Researcher: A phenylalanine sits on a helix beside a proline-rich loop in our target, a putative bacterial enzyme. The binder is a helical minibinder of 64 residues.

Target sequence: MNMSANLNPRPVSVSFVEMDEIVQPSDLNINGSIFGGYLMSLMDKAGGISAFKHCGVNVVTVSVDQLVFKNPAPAGTVLSVKASVNRAFHTSMEVGILVTGLKPGESKETKLCSAYITYVAIGADGRPIPVPPSLPETPEQIRRFREAEVRRSARLALAERLAAQQ

Starting binder: NFVQGHINYLRSLGLDEYVPELEALRDRLRAGGDEAEIREELDRAALRFYDAVEKELKRRAAAQ

Backbone model:
Amino acid sequence: MNMSANLNPRPVSVSFVEMDEIVQPSDLNINGSIFGGYLMSLMDKAGGISAFKHCGVNVVTVSVDQLVFKNPAPAGTVLSVKASVNRAFHTSMEVGILVTGLKPGESKETKLCSAYITYVAIGADGRPIPVPPSLPETPEQIRRFREAEVRRSARLALAERLAAQQ
Amino acid sequence: NFVQGHINYLRSLGLDEYVPELEALRDRLRAGGDEAEIREELDRAALRFYDAVEKELKRRAAAQ
Repeated sequence: MNMSANLNPRPVSVSFVEMDEIVQPSDLNINGSIFGGYLMSLMDKAGGISAFKHCGVNVVTVSVDQLVFKNPAPAGTVLSVKASVNRAFHTSMEVGILVTGLKPGESKETKLCSAYITYVAIGADGRPIPVPPSLPETPEQIRRFREAEVRRSARLALAERLAAQQ
Repeated sequence: NFVQGHINYLRSLGLDEYVPELEALRDRLRAGGDEAEIREELDRAALRFYDAVEKELKRRAAAQ
């Protein structure tokens, strides 16, 4: 793989991921709905694959923002986990992930969960390496590109404030 | 080079106004300038030229 040498911007569409899953009884919490940890693992898997498609190298998860569980879903629900890179920074990428579910007997998908996950590209030595910029090609992708800056700035500012109090 | 790709994209949309600024960044990168600093400058410029890109994409979608 020619990873760090190919830093040409990549269209956001290169990073599109959709994974379908069926909720099993073993994936439920005691209330009979999808276990939150299971949803988080699916989102992290889809997000990691999306980041990998963007940068071509192994990635590690470094933060999760705005994780929101919207609706419960029972066994038999067909999940759609969609991910794409909102913005690539120097060595990191923010991926937006949306989980929808189609419950048995229903005709419309329901939003179940969403999050923004930041991944860092790592080289063979485990150190961060540069990634290509993302190239938004639709107004919606441009909106997501701008919003990723807001989330990153807020995350960094909070970390700085907390570190200063130590 | 990550700057040249953006230049090509802007030209494809007829947004040549921003090209000289990016050409300066590209030339610094080719001359051995600090990649991270140039990337950061590009990222700041991108917030501005993506406003123009968004307007152009909407204009083309309204289609003439």

Modeller: The binder's first and third helices lie against that loop and the helix bearing target Phe145. Every structure and outcome here is computed, and none is measured in an assay.

Researcher: Binder Leu13, in the first helix, has no steady target contact. What's the predicted outcome of Leu13Tyr?

Modeller: No meaningful shift, so the baseline stays. The tyrosine only grazes target Glu137, probably too peripheral a contact to matter.

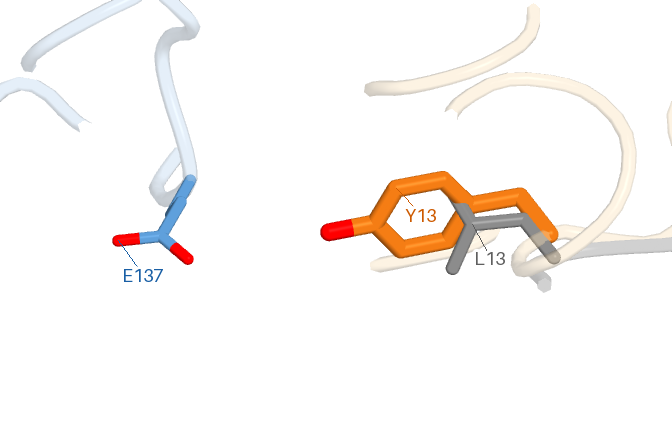
Leu13Tyr beside target Glu137, with the old side chain gray, the new one orange and target residues blue. Only one of the repeated predictions is pictured each time, with dashes for its possible hydrogen bonds; only those that persist from model to model count as bonds in the text.

Researcher: Binder His6 rests on target Pro9 and Pro133, Glu35 brushes Leu7 and Pro130, and Tyr50 lies against Pro136, Ile142 and Phe145. Gain, loss or no change from His6Tyr, Glu35Ala and Tyr50Glu together?

Modeller: A predicted gain, and this variant becomes the baseline. Tyr6 lies on target Pro133 and Leu135, Ala35 has no steady contact, and Glu50 touches Phe145 and forms salt bridges with Arg87 and Arg146. No single mutation can take the credit.

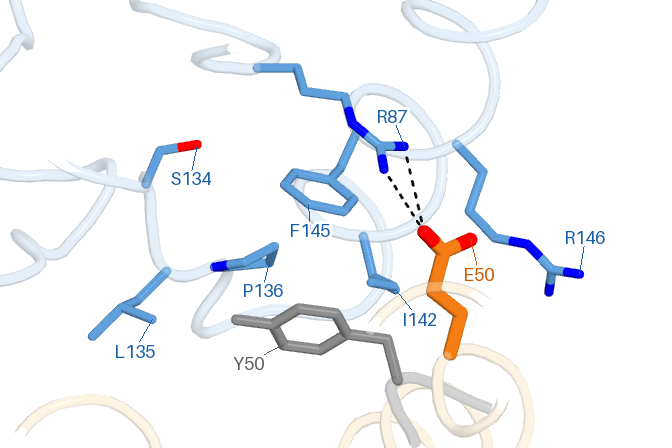
Tyr50Glu with target Arg87, Pro136, Ile142, Phe145 and Arg146.

Researcher: Binder Arg39 hydrogen-bonds to the backbone of target Phe89 and Val131, Glu50 has those salt bridges, and Leu57 covers Pro136 through Pro139 plus Ile142. Is combining Arg39Met, Glu50Asn and Leu57Pro neutral?

Modeller: No, it's predicted to be highly detrimental, with no reliable placement of the binder. Methionine cannot make arginine's hydrogen bonds, asparagine lacks the charge, and proline disrupts helices. Any of these could be responsible.

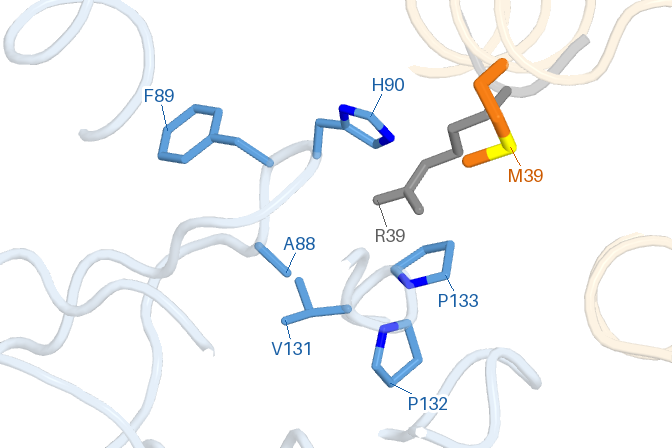
Arg39Met, laid onto the earlier design's pose, near target Phe89, Val131 and Pro133.

Researcher: Binder Tyr6 contacts target Pro133 and Leu135. Does Tyr6Phe tend to improve or spoil binding?

Modeller: It's predicted to spoil it badly. Phenylalanine keeps Leu135 but loses Pro133. Only the hydroxyl is removed, so I infer that it helps seat the ring against the loop.

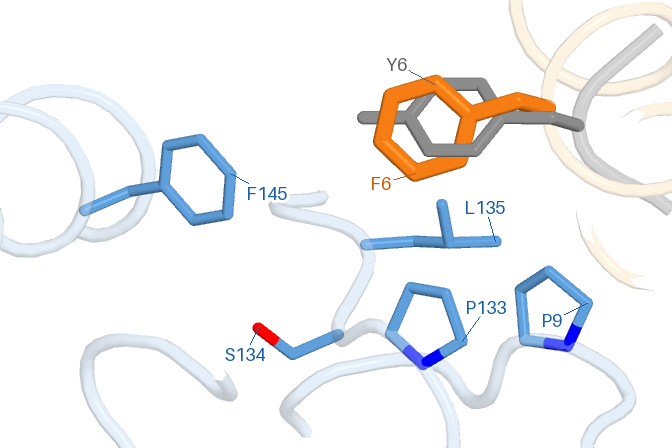
Tyr6Phe with target Pro133, Ser134 and Leu135.

Researcher: Binder Phe2, near the amino terminus, leans on target Leu7. What's the outcome of Phe2Tyr?

Modeller: A reduction in predicted binding. Tyrosine touches the same leucine, so the contacts don't explain the drop.

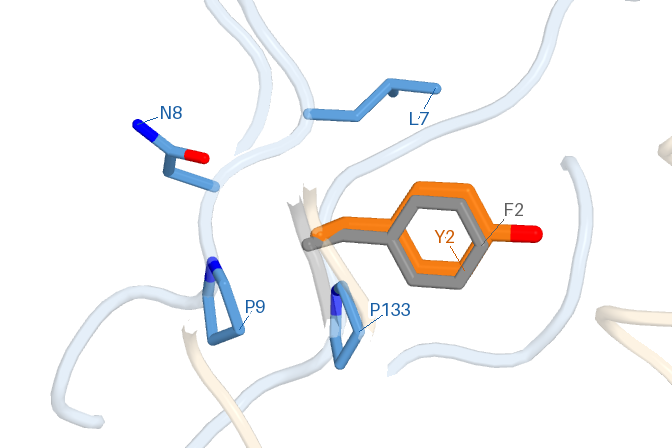
Phe2Tyr with target Leu7, Asn8, Pro9 and Pro133.

Researcher: Binder Asn1 has only a faint contact with target Asn8. Gain, loss or no change from Asn1Tyr?

Modeller: A large predicted loss. Tyrosine's contact with Asn8 is just as faint, leaving the cause unclear.

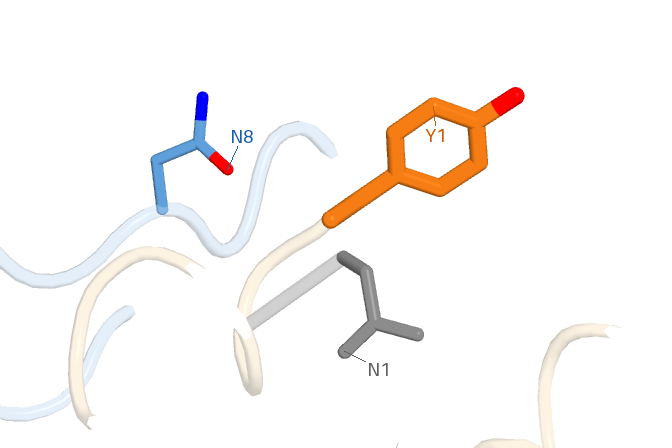
Asn1Tyr beside target Asn8.

Researcher: Binder Lys58, late in the third helix, rests on target Pro139. Is Lys58Arg neutral?

Modeller: Yes, neutral in the prediction, and the baseline keeps lysine. Arginine also rests on Pro139, presumably because either long side chain offers a similar hydrocarbon stem.

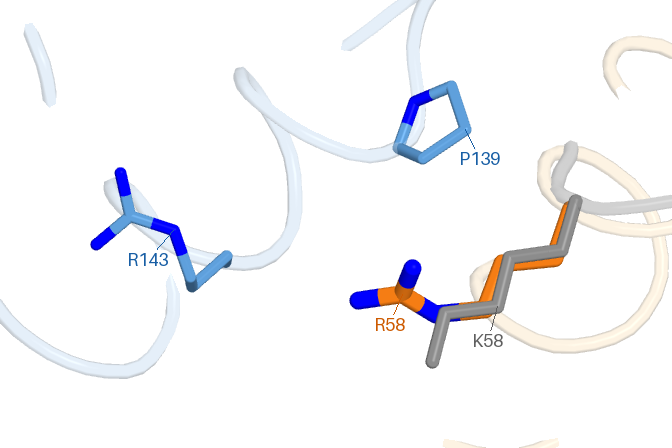
Lys58Arg with target Pro139 and Arg143.

Researcher: Binder Glu50 pairs with target Arg87 and Arg146 and touches Phe145. Does the reversion Glu50Tyr help or hurt?

Modeller: It's predicted to help, giving a new baseline. Tyrosine nestles among target Pro136, Ile142 and Phe145 and hydrogen-bonds to the Pro136 backbone, while binder Tyr9 gives up its own bond there. Covering this nonpolar patch seems worth more than the salt bridges. The earlier gain therefore probably came from His6Tyr, Glu35Ala or both, and both stay.

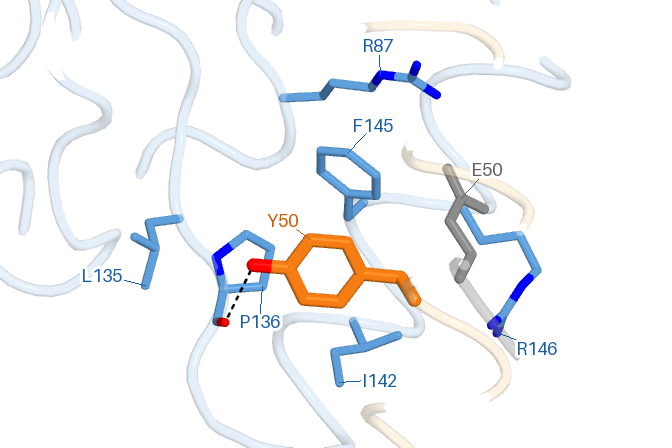
Glu50Tyr with target Arg87, Pro136, Ile142, Phe145 and Arg146.

Researcher: Binder Val53, a turn further along, meets target Ile142. What's the outcome of Val53Ile?

Modeller: A steep predicted reduction, and the binder's position becomes uncertain. Isoleucine adds just one carbon, which suggests a snug fit with little spare room.

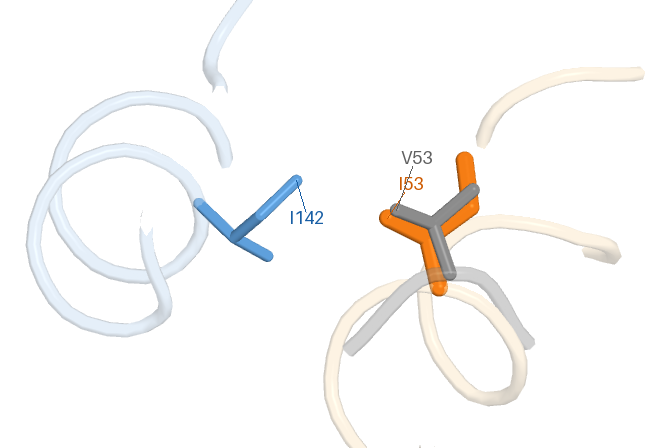
Val53Ile beside target Ile142.

Researcher: Binder Arg39 now hydrogen-bonds to the backbone of target Ala88, Phe89 and Val131, and lies against His90 and Pro133. Gain, loss or no change from Arg39Lys?

Modeller: A heavy predicted loss, with no dependable binding pose. Lysine keeps the charge, but its amine probably cannot span several backbone carbonyls as arginine's broad guanidinium group can. That also fits the loss in the variant containing methionine here.

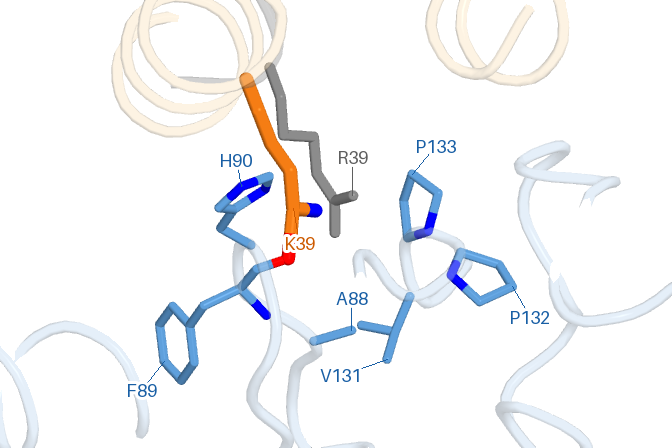
Arg39Lys with target Ala88, Phe89, His90, Val131 and Pro133.

Researcher: In this baseline, binder Tyr6 touches target Pro9, Pro133 and Leu135 and hydrogen-bonds to the Ser134 backbone. Is Tyr6Arg neutral?

Modeller: No, it's strongly detrimental in the prediction, which settles on no clear complex. Arginine can donate hydrogen bonds but has no aromatic ring, whereas phenylalanine has the ring and no donor. The position seems to want both.

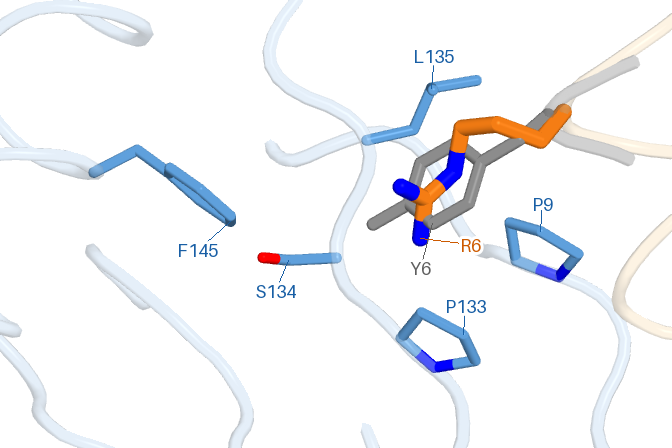
Tyr6Arg with target Pro9, Pro133, Ser134 and Leu135.

Researcher: Binder Ala46, in the third helix, sits against target Phe145. Does Ala46Met improve or spoil binding?

Modeller: It's expected to spoil it severely. Methionine has no steady target contact, and its neighbours rearrange: binder Glu40 gains a salt bridge with target Arg152, while binder Asp43 loses its backbone hydrogen bond with target Arg87 and binder Leu47 leaves that arginine. The longer side chain probably doesn't fit and shifts the helix.

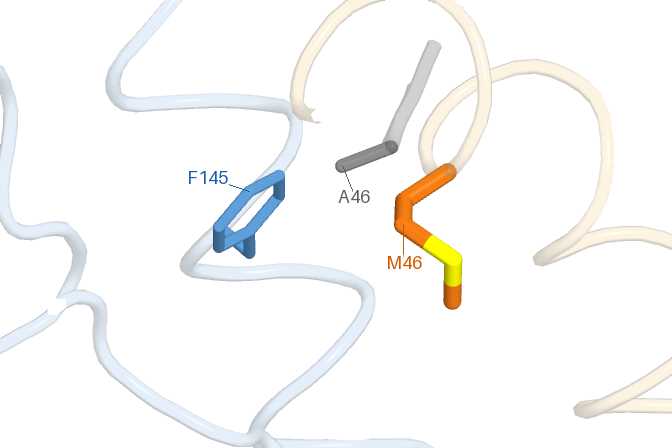
Ala46Met beside target Phe145.

Researcher: Binder Ala36 just skims target His90. What's the outcome of Ala36Gly?

Modeller: No meaningful shift is predicted, so alanine stays. Glycine skims His90 too, suggesting the methyl group adds little at this edge.

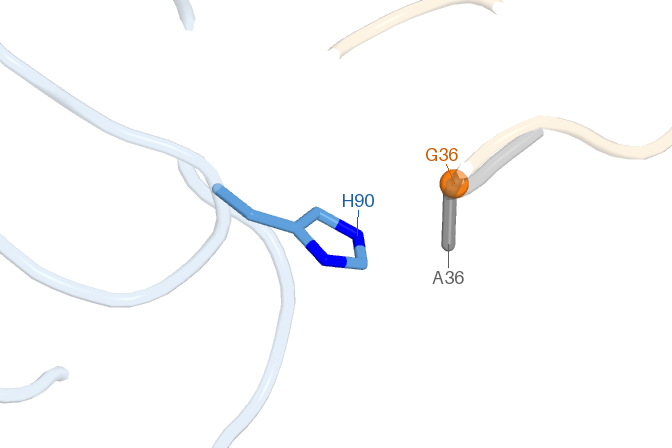
Ala36Gly beside target His90.

Researcher: Binder Leu57 lies over target Thr138 and Pro139. Gain, loss or no change from Leu57Asp?

Modeller: A large predicted loss, with no trustworthy placement. Aspartate probably covers that surface poorly, and it brings negative charge near target Glu137. Like the proline tried here earlier, it also suits a helix less well than leucine.

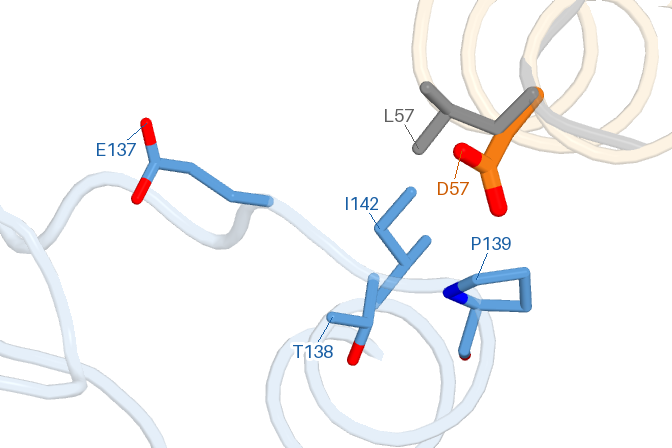
Leu57Asp, laid onto the earlier design's pose, near target Glu137, Thr138, Pro139 and Ile142.

Researcher: Binder Phe2 now contacts both target Leu7 and Pro133. Is Phe2Glu neutral?

Modeller: No, it's predicted to be beneficial and becomes the baseline. Glutamate keeps both contacts, so a ring appears unnecessary, though that doesn't explain the gain. An acidic residue near the start of a helix can stabilise it, which tyrosine would not do, but that is conjecture.

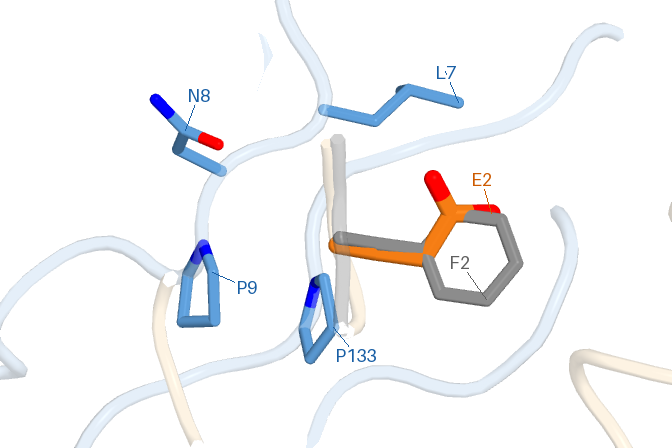
Phe2Glu with target Leu7, Asn8, Pro9 and Pro133.

Researcher: Binder Ala46 still sits against target Phe145. Does Ala46Val help or hurt?

Modeller: It's predicted to hurt greatly. Valine keeps the contact, but binder Tyr50 loses Phe145 and binder Arg39 loses its hydrogen bond to target Ala88. As with methionine, extra bulk seems to unsettle the surrounding interface.

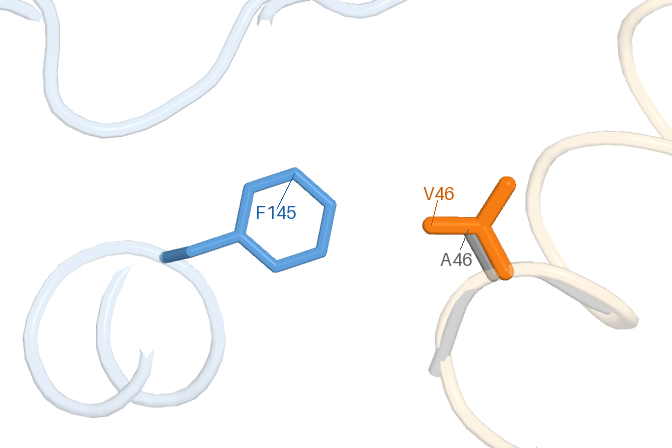
Ala46Val beside target Phe145.

Researcher: Which design comes out best overall?

Modeller: The one carrying Phe2Glu, His6Tyr and Glu35Ala, with Tyr50 restored. Its predicted binding is far better than the starting design's, and its interface is modelled with confidence.

Final binder: NEVQGYINYLRSLGLDEYVPELEALRDRLRAGGDAAEIREELDRAALRFYDAVEKELKRRAAAQ

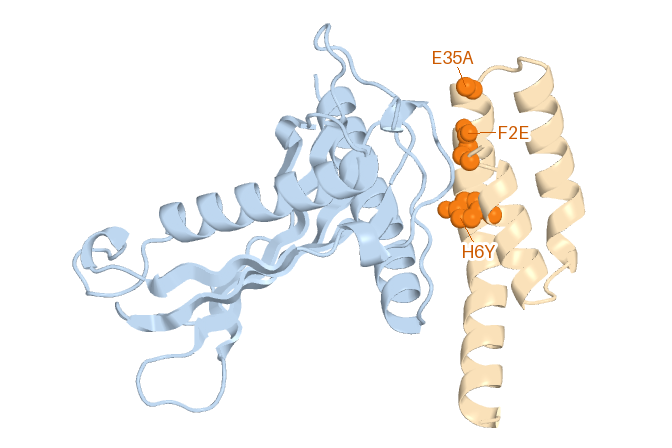
The whole final complex, with the target pale blue, the binder pale orange and side chains that differ from the start as orange spheres.

Researcher: What does this target want from a binder?

Modeller: The predictions favor side chains that reach its loop backbone while covering the nonpolar surface nearby. On the binder, that means Arg39 bonding to target Ala88, Phe89 and Val131, Tyr6 bonding to Ser134 amid Pro9, Pro133 and Leu135, and Tyr50 bonding to Pro136 beside Ile142 and Phe145.

They also favor a small Ala46 against target Phe145, Val53 rather than isoleucine, nonpolar Leu57 by target Thr138, and Asn1 and Glu2 over aromatic residues at the terminus. Binder Asp51 and Glu54 form salt bridges with target Arg146, though no variant tests them. Binder positions 13, 36 and 58 tolerate the mutations tried.

The predictions argue against added bulk at binder positions 46 and 53, aspartate at 57, and trading the ring at 50 for a charge. Even conservative swaps, such as lysine for Arg39 or phenylalanine for Tyr6, are expected to cost much of the binding.